# Minibinder design against Bacillus group-specific protein

The target was the group-specific protein from Bacillus.

Target sequence: MVQDNYDLLCLGGMLKDLKEDKKQELWIVGNNLKYSEETWKRIKNHFGTTHVIPRFISNSSFSLDGLNPMNARIILLDTWWQNKNAVNLLKSFIPLARQCRQISNI

Starting binder sequence: PSPAERRLRRLIRRGNRLIRRLERAREEGASAEEIAEIKDQLIDVLEEIIEVLREIRAELPPEEDDGSKEIFDEWIIWQEVIKAELQ

Computed backbone of the complex, before any changes:
């Protein structure tokens, strides 16, 4: 077991749970859309195959409009706090989300 | 990254390891004593994270008006809530 990459172990568990419950969504928050998409490509390459299609939370002020956090599993990438939506996420979404994890090493 | 940011990353990694240990312990039906020990270690890590976040927040220049201070204030609150829920 690779013990020095616990972020990947956490992600693996989360992706398994998302596979088993299709009502749940994966939200990925980095400092911007490009970084989030590039990070997701690395996650997919590590796990090889995933049916999960994430929602990327961009810097757009509309990025959170209409979203319901009750079925969201949120991963916060190491740069997430630079996202313009970070305050709104912290105040209004993370407390209601199904799960939220901070990722430090991918 | 600054020294405080590097320390924050290490603490987040340690916290993630402890969260996974706690989840596995619950799934496997570990004893109340084992679960309490994992929680205590996680609380210690959360206290260190809060300290580092306060450090970073305190060192932000006054002219930094982009909302950074509010981000760290809310981040600290979030970590405090997690800590309280463990107790």
């Amino acid at each position: 077991m690779v013990q020095d990459n616990y972020d990947l172990l956490c992600l693996g568990g989360m992706l398994k749970d998302l596979k088993e419950d299709k009502k749940q969504e994966l939200w990925i928050v980095g400092n911007n859309l490009k970084y989030s998409e590039e990070t997701w490509k690395r996650i997919k390459n590590h796990f090889g195959t995933t049916h999960v299609i994430p929602r990327f939370i961009s810097n757009s002020s509309f990025s959170l409009d209409g979203l319901n956090p009750m079925n969201a599993r949120i991963i916060l990438l190491d740069t997430w706090w630079q996202n313009k939506n970070a305050v709104n996420l912290l105040k209004s979404f993370i407390p209601l989300a199904r799960q939220c994890r901070q990722i430090s090493n991918i | 990254p600054s020294p405080a940011e590097r320390r924050l990353r290490r603490l987040i990694r340690r916290g993630n390891r402890l969260i996974r240990r706690l989840e596995r312990a619950r799934e496997e039906g570990a004893s109340a004593e084992e679960i309490a020990e994992i929680k205590d270690q996680l609380i210690d890590v959360l206290e260190e994270i809060i300290e580092v976040l306060r450090e970073i927040r305190a060192e932000l220049p006054p002219e930094e008006d982009d909302g950074s201070k509010e981000i760290f204030d809310e981040w600290i609150i979030w970590q405090e809530v997690i800590k309280a829920e463990l107790q």

All structures and binding effects described here were computed, and none was tested experimentally.

## 1. Arg17Phe and Glu70Trp

In the starting binder, Arg17 rested against target Tyr6, while Glu70 touched target Val87 and formed a salt bridge with Lys91. Relative to that design, the mutations were predicted to be neutral for binding, and neither was kept.

Phe17 and Trp70 still met Tyr6 and Val87. The salt bridge disappeared, perhaps offset by binder Ile71 newly reaching target Trp80 and Leu90.

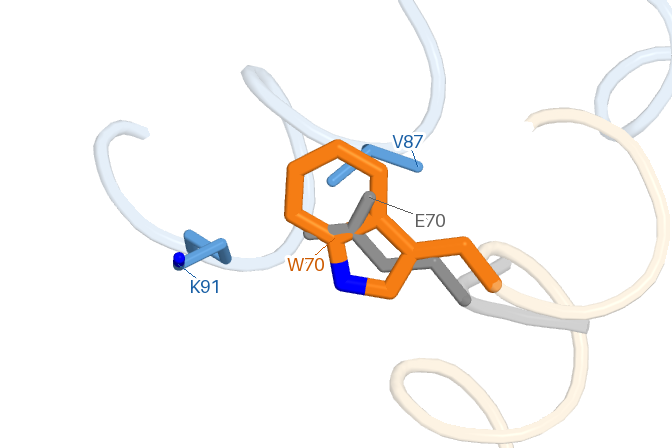
Glu70Trp beside target Val87 and Lys91, with the old side chain gray, the new one orange and target residues blue. Only one of the repeated predictions is pictured each time, with dashes for its possible hydrogen bonds; the text goes by what most predictions agree on, which may be fewer bonds.

## 2. Glu5Gln and Phe72Leu

Binder Glu5 grazed target Trp81, and Phe72 lay against the same ring. Were these mutations adopted, the target was expected to be held more weakly.

Neither replacement maintained a target contact. The smaller leucine probably could not supply the aromatic packing that Phe72 had offered.

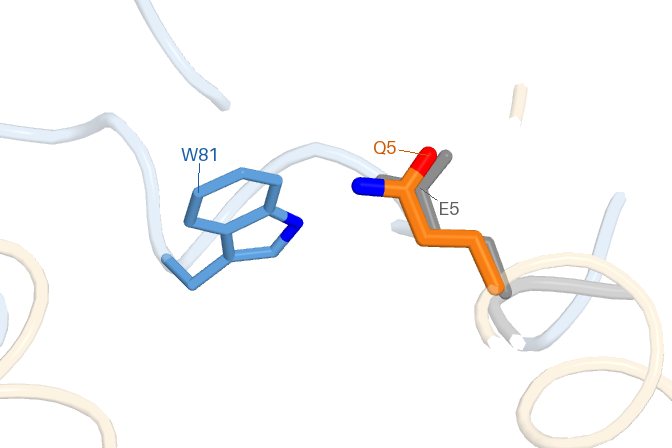
Glu5Gln near target Trp81.

## 3. Trp75Phe and Trp78Tyr

Binder Trp75 contacted target Trp80 and Trp81 and hydrogen-bonded to Gln102. Trp78 nestled among target Leu76, Leu90, Ile94, Cys100 and Gln102. In the model, this variant looked like a far worse binder than the current lead.

No reliable bound arrangement emerged. Shrinking both rings may have left this largely hydrophobic surface underfilled.

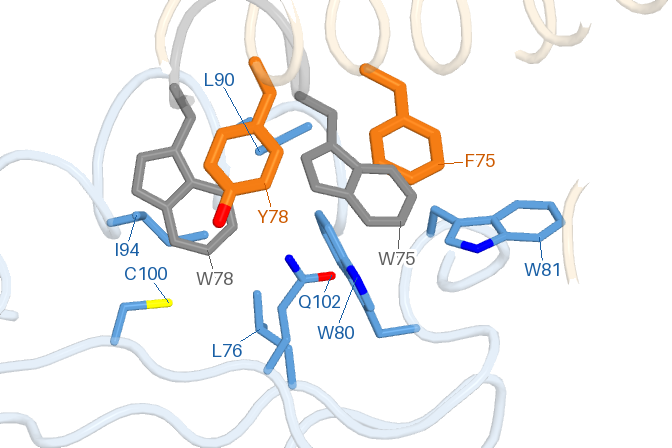
Trp78Tyr and Trp75Phe among target Leu76, Trp80, Trp81, Leu90, Ile94, Cys100 and Gln102.

## 4. Glu23Arg and Glu70Asp

Binder Glu23 and Glu70 formed salt bridges with target Arg101 and Lys91, respectively. The mutations were expected to weaken the complex greatly.

The binder could not be placed with confidence. Arg23 would bring a positive charge toward Arg101, and the shorter Asp70 might fall short of Lys91.

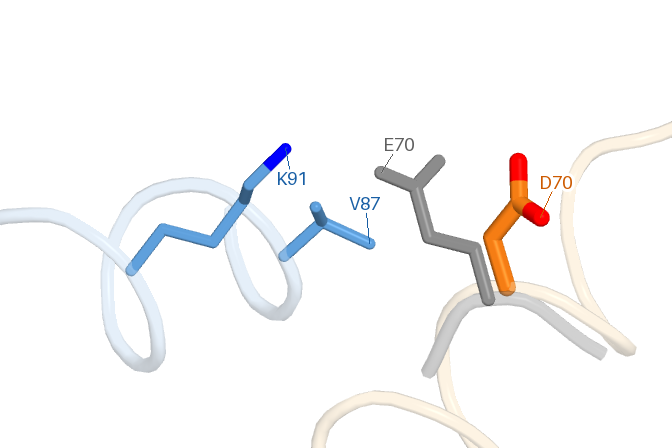
Glu70Asp beside target Val87 and Lys91.

## 5. Ile12Ser and Glu23Asp

Binder Ile12 leaned on target Gln102, and Glu23 paired with target Arg101. With these mutations, the binder was predicted to grip the target less well.

Both shorter side chains only brushed their partners, and binder Trp75 lost its hydrogen bond to Gln102. Reach seemed to matter along this target strand, since Asp23 kept the charge but lost the salt bridge.

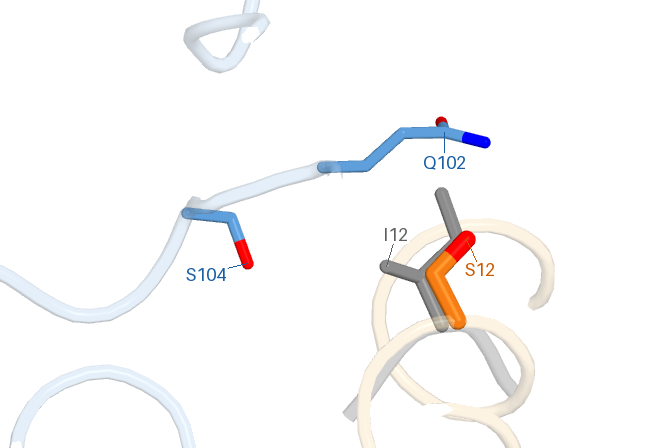
Ile12Ser near target Gln102 and Ser104.

## 6. Arg13Ser and Ser68Arg

Binder Arg13 lay against target Ser104, while Ser68 had no consistent partner. Built from the current lead, this variant was computed to be the stronger binder, and both mutations were carried forward.

Ser13 lightly touched target Tyr6, Asp7 and Ser104, and Arg68 reached target Trp81. Binder Arg9 gained contact with Ser104, and Asn16 with target Tyr6 and Cys10. The small serine may have let the first helix settle closer, although Arg68 could also have contributed.

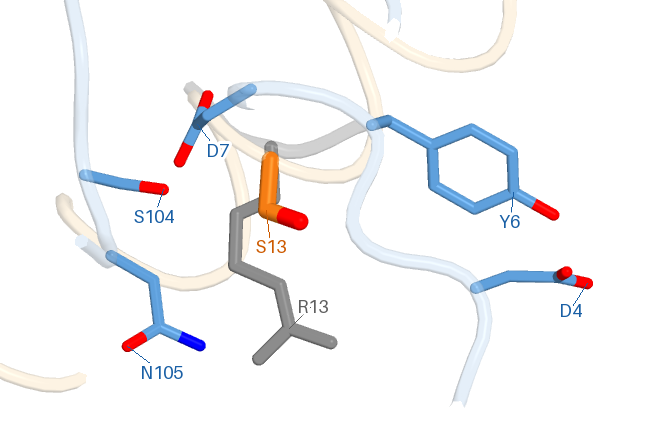
Arg13Ser near target Tyr6, Asp7 and Ser104.

## 7. Arg9Glu and Glu74Ile

Binder Arg9 formed a salt bridge with target Asp78 and touched Ser104, while Glu74 sat against target Leu90 and Lys91. Relative to the current lead, the mutations were predicted to be highly detrimental to binding.

Ile74 kept the same neighbors, but Glu9 placed a negative charge near Asp78, and other first-helix contacts fell away. Repulsion was a plausible cause, though Ile74 was not tested alone.

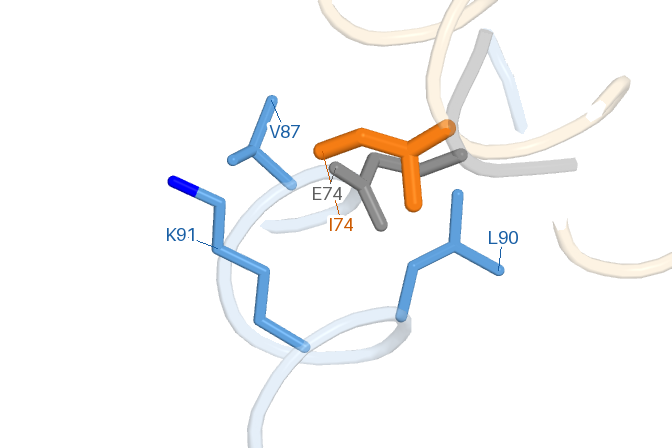
Glu74Ile beside target Val87, Leu90 and Lys91.

## 8. Arg20Phe and Trp75Leu

Binder Arg20 touched target Leu9 and Cys10, while Trp75 met target Trp80 and Trp81 and hydrogen-bonded to Gln102. Were these mutations adopted, the target was expected to be held much more weakly.

Phe20 contacted target Tyr6 and Leu9. Leu75 kept both tryptophan contacts and added target Leu90, but its side chain could not hydrogen-bond. The new contacts apparently did not compensate for that loss and for reduced packing by binder Asn16 and Ile19.

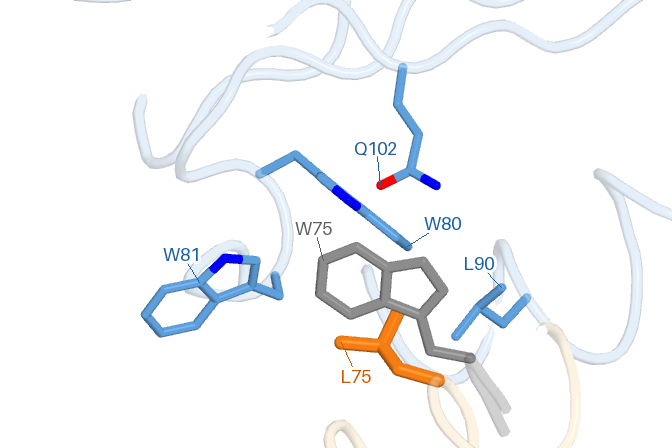
Trp75Leu among target Trp80, Trp81, Leu90 and Gln102.

## 9. Asn16Arg and Glu70Phe

Binder Asn16 hydrogen-bonded to target Asp7 and the Gln102 backbone, and touched Tyr6 and Cys10. Glu70 met target Val87 and Lys91. The modeled variant looked like a far worse binder than the current lead.

Its position on the target was uncertain. Because bulky tryptophan had been tolerated at position 70, the likelier problem was arginine crowding the snug site of Asn16.

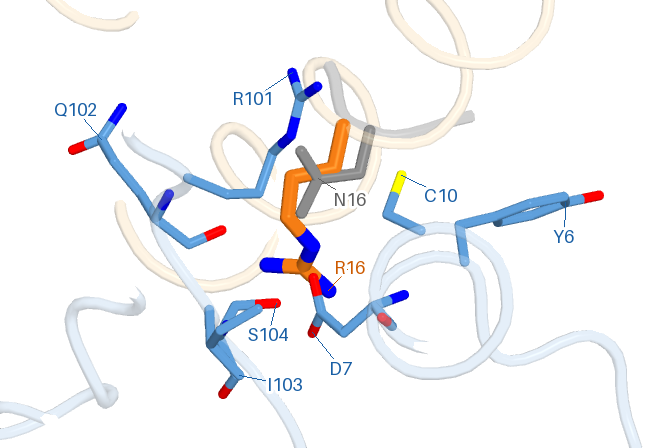
Asn16Arg, overlaid on the earlier design's pose, near target Tyr6, Asp7, Cys10 and Gln102.

## 10. Glu70Asp and Trp75Phe

Binder Glu70 contacted target Val87 and Lys91, and Trp75 linked target Trp80, Trp81 and Gln102. The mutations were expected to weaken the complex.

Asp70 lost the salt bridge and only skimmed Val87. Phe75 touched all of the tryptophan's partners but lacked its hydrogen-bonding ring NH. These mutations still allowed a defined complex, hinting that Trp78Tyr and Glu23Arg had added to the disruption in designs 3 and 4, although the parent sequence differed.

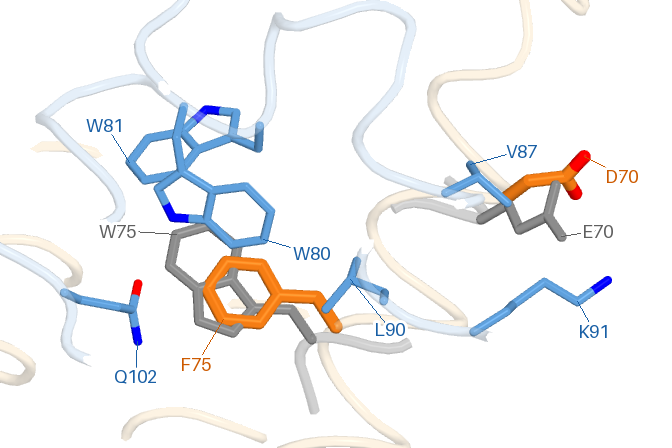
Trp75Phe and Glu70Asp near target Trp80, Trp81, Val87, Lys91 and Gln102.

## 11. Asn16Met and Ile71Phe

Binder Asn16 bridged target Asp7 and the Gln102 backbone, while Ile71 fitted against target Trp81, Ala86 and Val87. With these mutations, the binder was predicted to grip the target far less well.

Modeling gave no dependable complex. Methionine could not reproduce the amide's hydrogen bonds, and phenylalanine may have been too bulky for the isoleucine's niche.

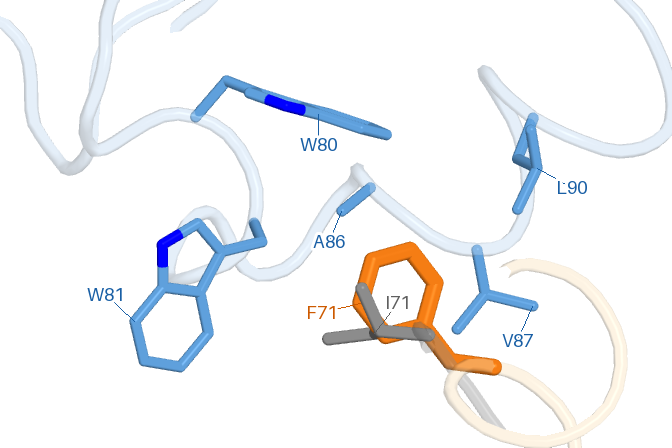
Ile71Phe among target Trp80, Trp81, Ala86, Val87 and Leu90.

## 12. Ile19Glu and Glu23Phe

Binder Ile19 rested against target Arg101, which also formed a salt bridge with Glu23. Built from the current lead, this variant was computed to be the weaker binder.

Glu19 took over the salt bridge, Phe23 found no stable partner, and binder Gln79 lost its hydrogen bond to target Gln102. Arg101 seemed better served by a nonpolar neighbor and an acid together than by the relocated acid alone.

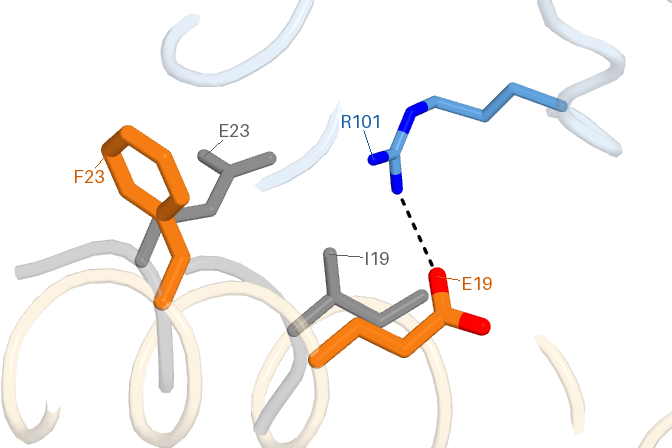
Ile19Glu and Glu23Phe near target Arg101.

## 13. Arg20Met and Trp75Asn

Binder Arg20 lay against target Leu9 and Cys10, and Trp75 against target Trp80, Trp81 and Gln102. Relative to the current lead, the mutations were predicted to be severely detrimental to binding.

No trustworthy binding mode was found. Asparagine can donate a hydrogen bond, but probably lacked the reach and broad surface of tryptophan. The effect of Met20 could not be separated.

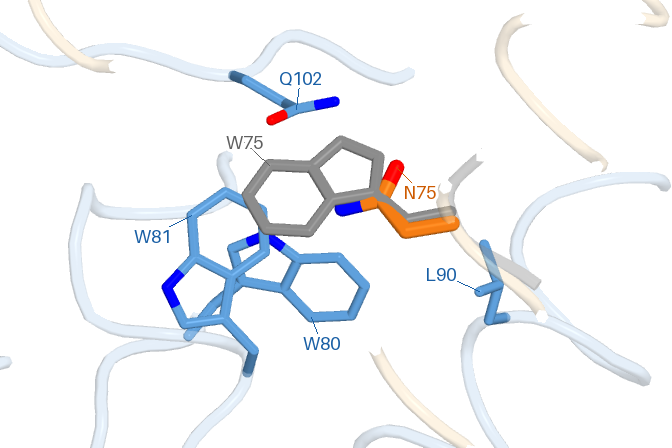
Trp75Asn among target Trp80, Trp81, Leu90 and Gln102.

## 14. Glu70Val and Glu74Gln

Binder Glu70 touched target Val87 and paired with Lys91, while Glu74 sat against target Leu90 and Lys91. Were these mutations adopted, the target was expected to be held more tightly. Both were carried forward.

Val70 kept the Val87 contact without the salt bridge, and Gln74 kept its neighbors. The contacts did not explain the gain. Possibly, uncharged side chains were easier to bury against this partly hydrophobic helix.

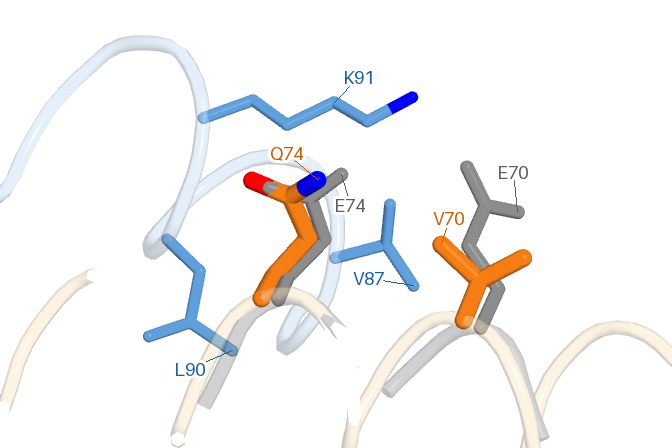
Glu74Gln and Glu70Val beside target Val87, Leu90 and Lys91.

## 15. Gln74Leu and Gln79Asn

Binder Gln74 contacted target Leu90 and Lys91, and Gln79 hydrogen-bonded to target Gln102. In the model, this variant looked like a much worse binder than the current lead.

Leu74 retained its neighbors, while Asn79 lost contact, probably because it was too short. As with Ile74 earlier, a nonpolar residue at 74 accompanied a large decline, but neither was tested alone.

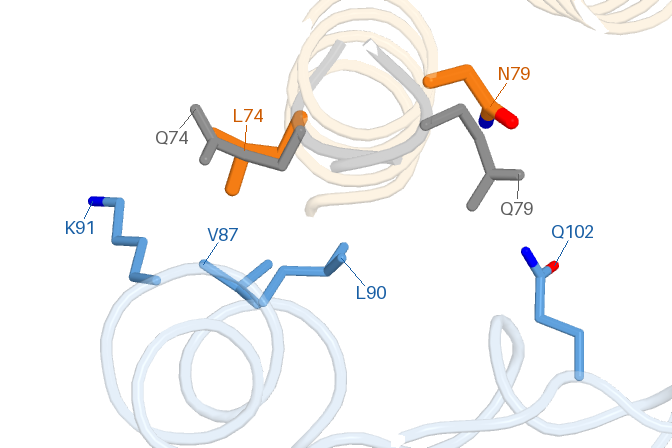
Gln74Leu and Gln79Asn near target Val87, Leu90, Lys91 and Gln102.

## 16. Ser13Arg and Val70Glu

In the current lead, binder Ser13 hydrogen-bonded to target Asp7, and Val70 touched target Val87. Restoring the starting residues was expected to weaken the complex.

Arg13 hydrogen-bonded to target Ser104, and Glu70 recovered its salt bridge with target Lys91. However, binder Arg9 lost its backbone hydrogen bond to Ser104, and Asn16 lost contact with target Cys10. This fitted the idea that a large residue at 13 hindered its neighbors, although Glu70 may have shared responsibility.

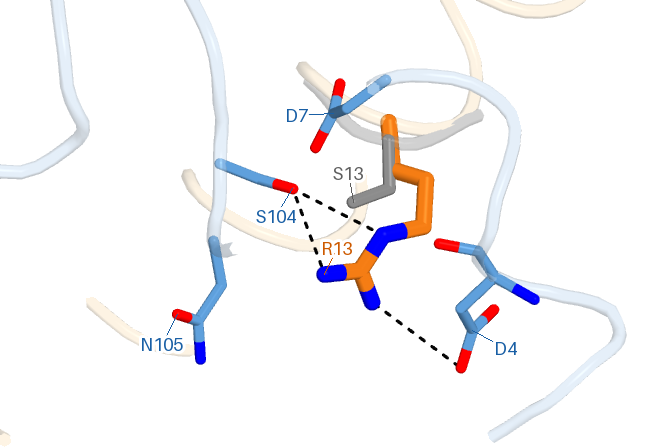
Ser13Arg near target Asp4, Asp7, Ser104 and Asn105.

## The resulting binder

Design 14 was the best overall, carrying Arg13Ser, Ser68Arg, Glu70Val and Glu74Gln. It was predicted to bind far better than the start, through a confidently modeled interface.

Final sequence: PSPAERRLRRLISRGNRLIRRLERAREEGASAEEIAEIKDQLIDVLEEIIEVLREIRAELPPEEDDGRKVIFDQWIIWQEVIKAELQ

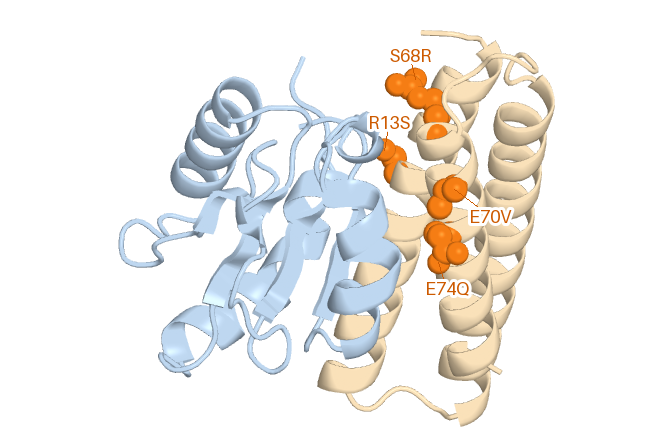
The final complex, with the target pale blue, the binder pale orange and side chains that differ from the start as orange spheres.

## What the predictions favor

On the binder's third helix, the predictions favored large aromatics: Trp75 against target Trp80, Trp81 and Gln102, and Trp78 in the hydrophobic patch around target Leu76, Leu90 and Ile94. Binder Ile71 and Phe72 added packing around target Trp81, and Gln79 reached target Gln102. Uncharged Val70 and Gln74 together suited the target helix bearing Val87 and Lys91. The role of binder Arg68 was uncertain, as its contact did not persist in the final model.

On the first helix, the models favored positive Arg9 opposite target Asp78, and nonpolar Ile19 with negative Glu23 at target Arg101. They also favored Ile12 against target Gln102, a small serine at 13 near target Asp7, and compact, polar Asn16 bridging Asp7 and the Gln102 backbone.

Changes to avoid, all inferred from paired mutations, included like charges facing target Asp78 or Arg101, longer residues at binder position 16, smaller rings or nonaromatic residues at 72, 75 and 78, and shortened side chains at 12, 23 and 79.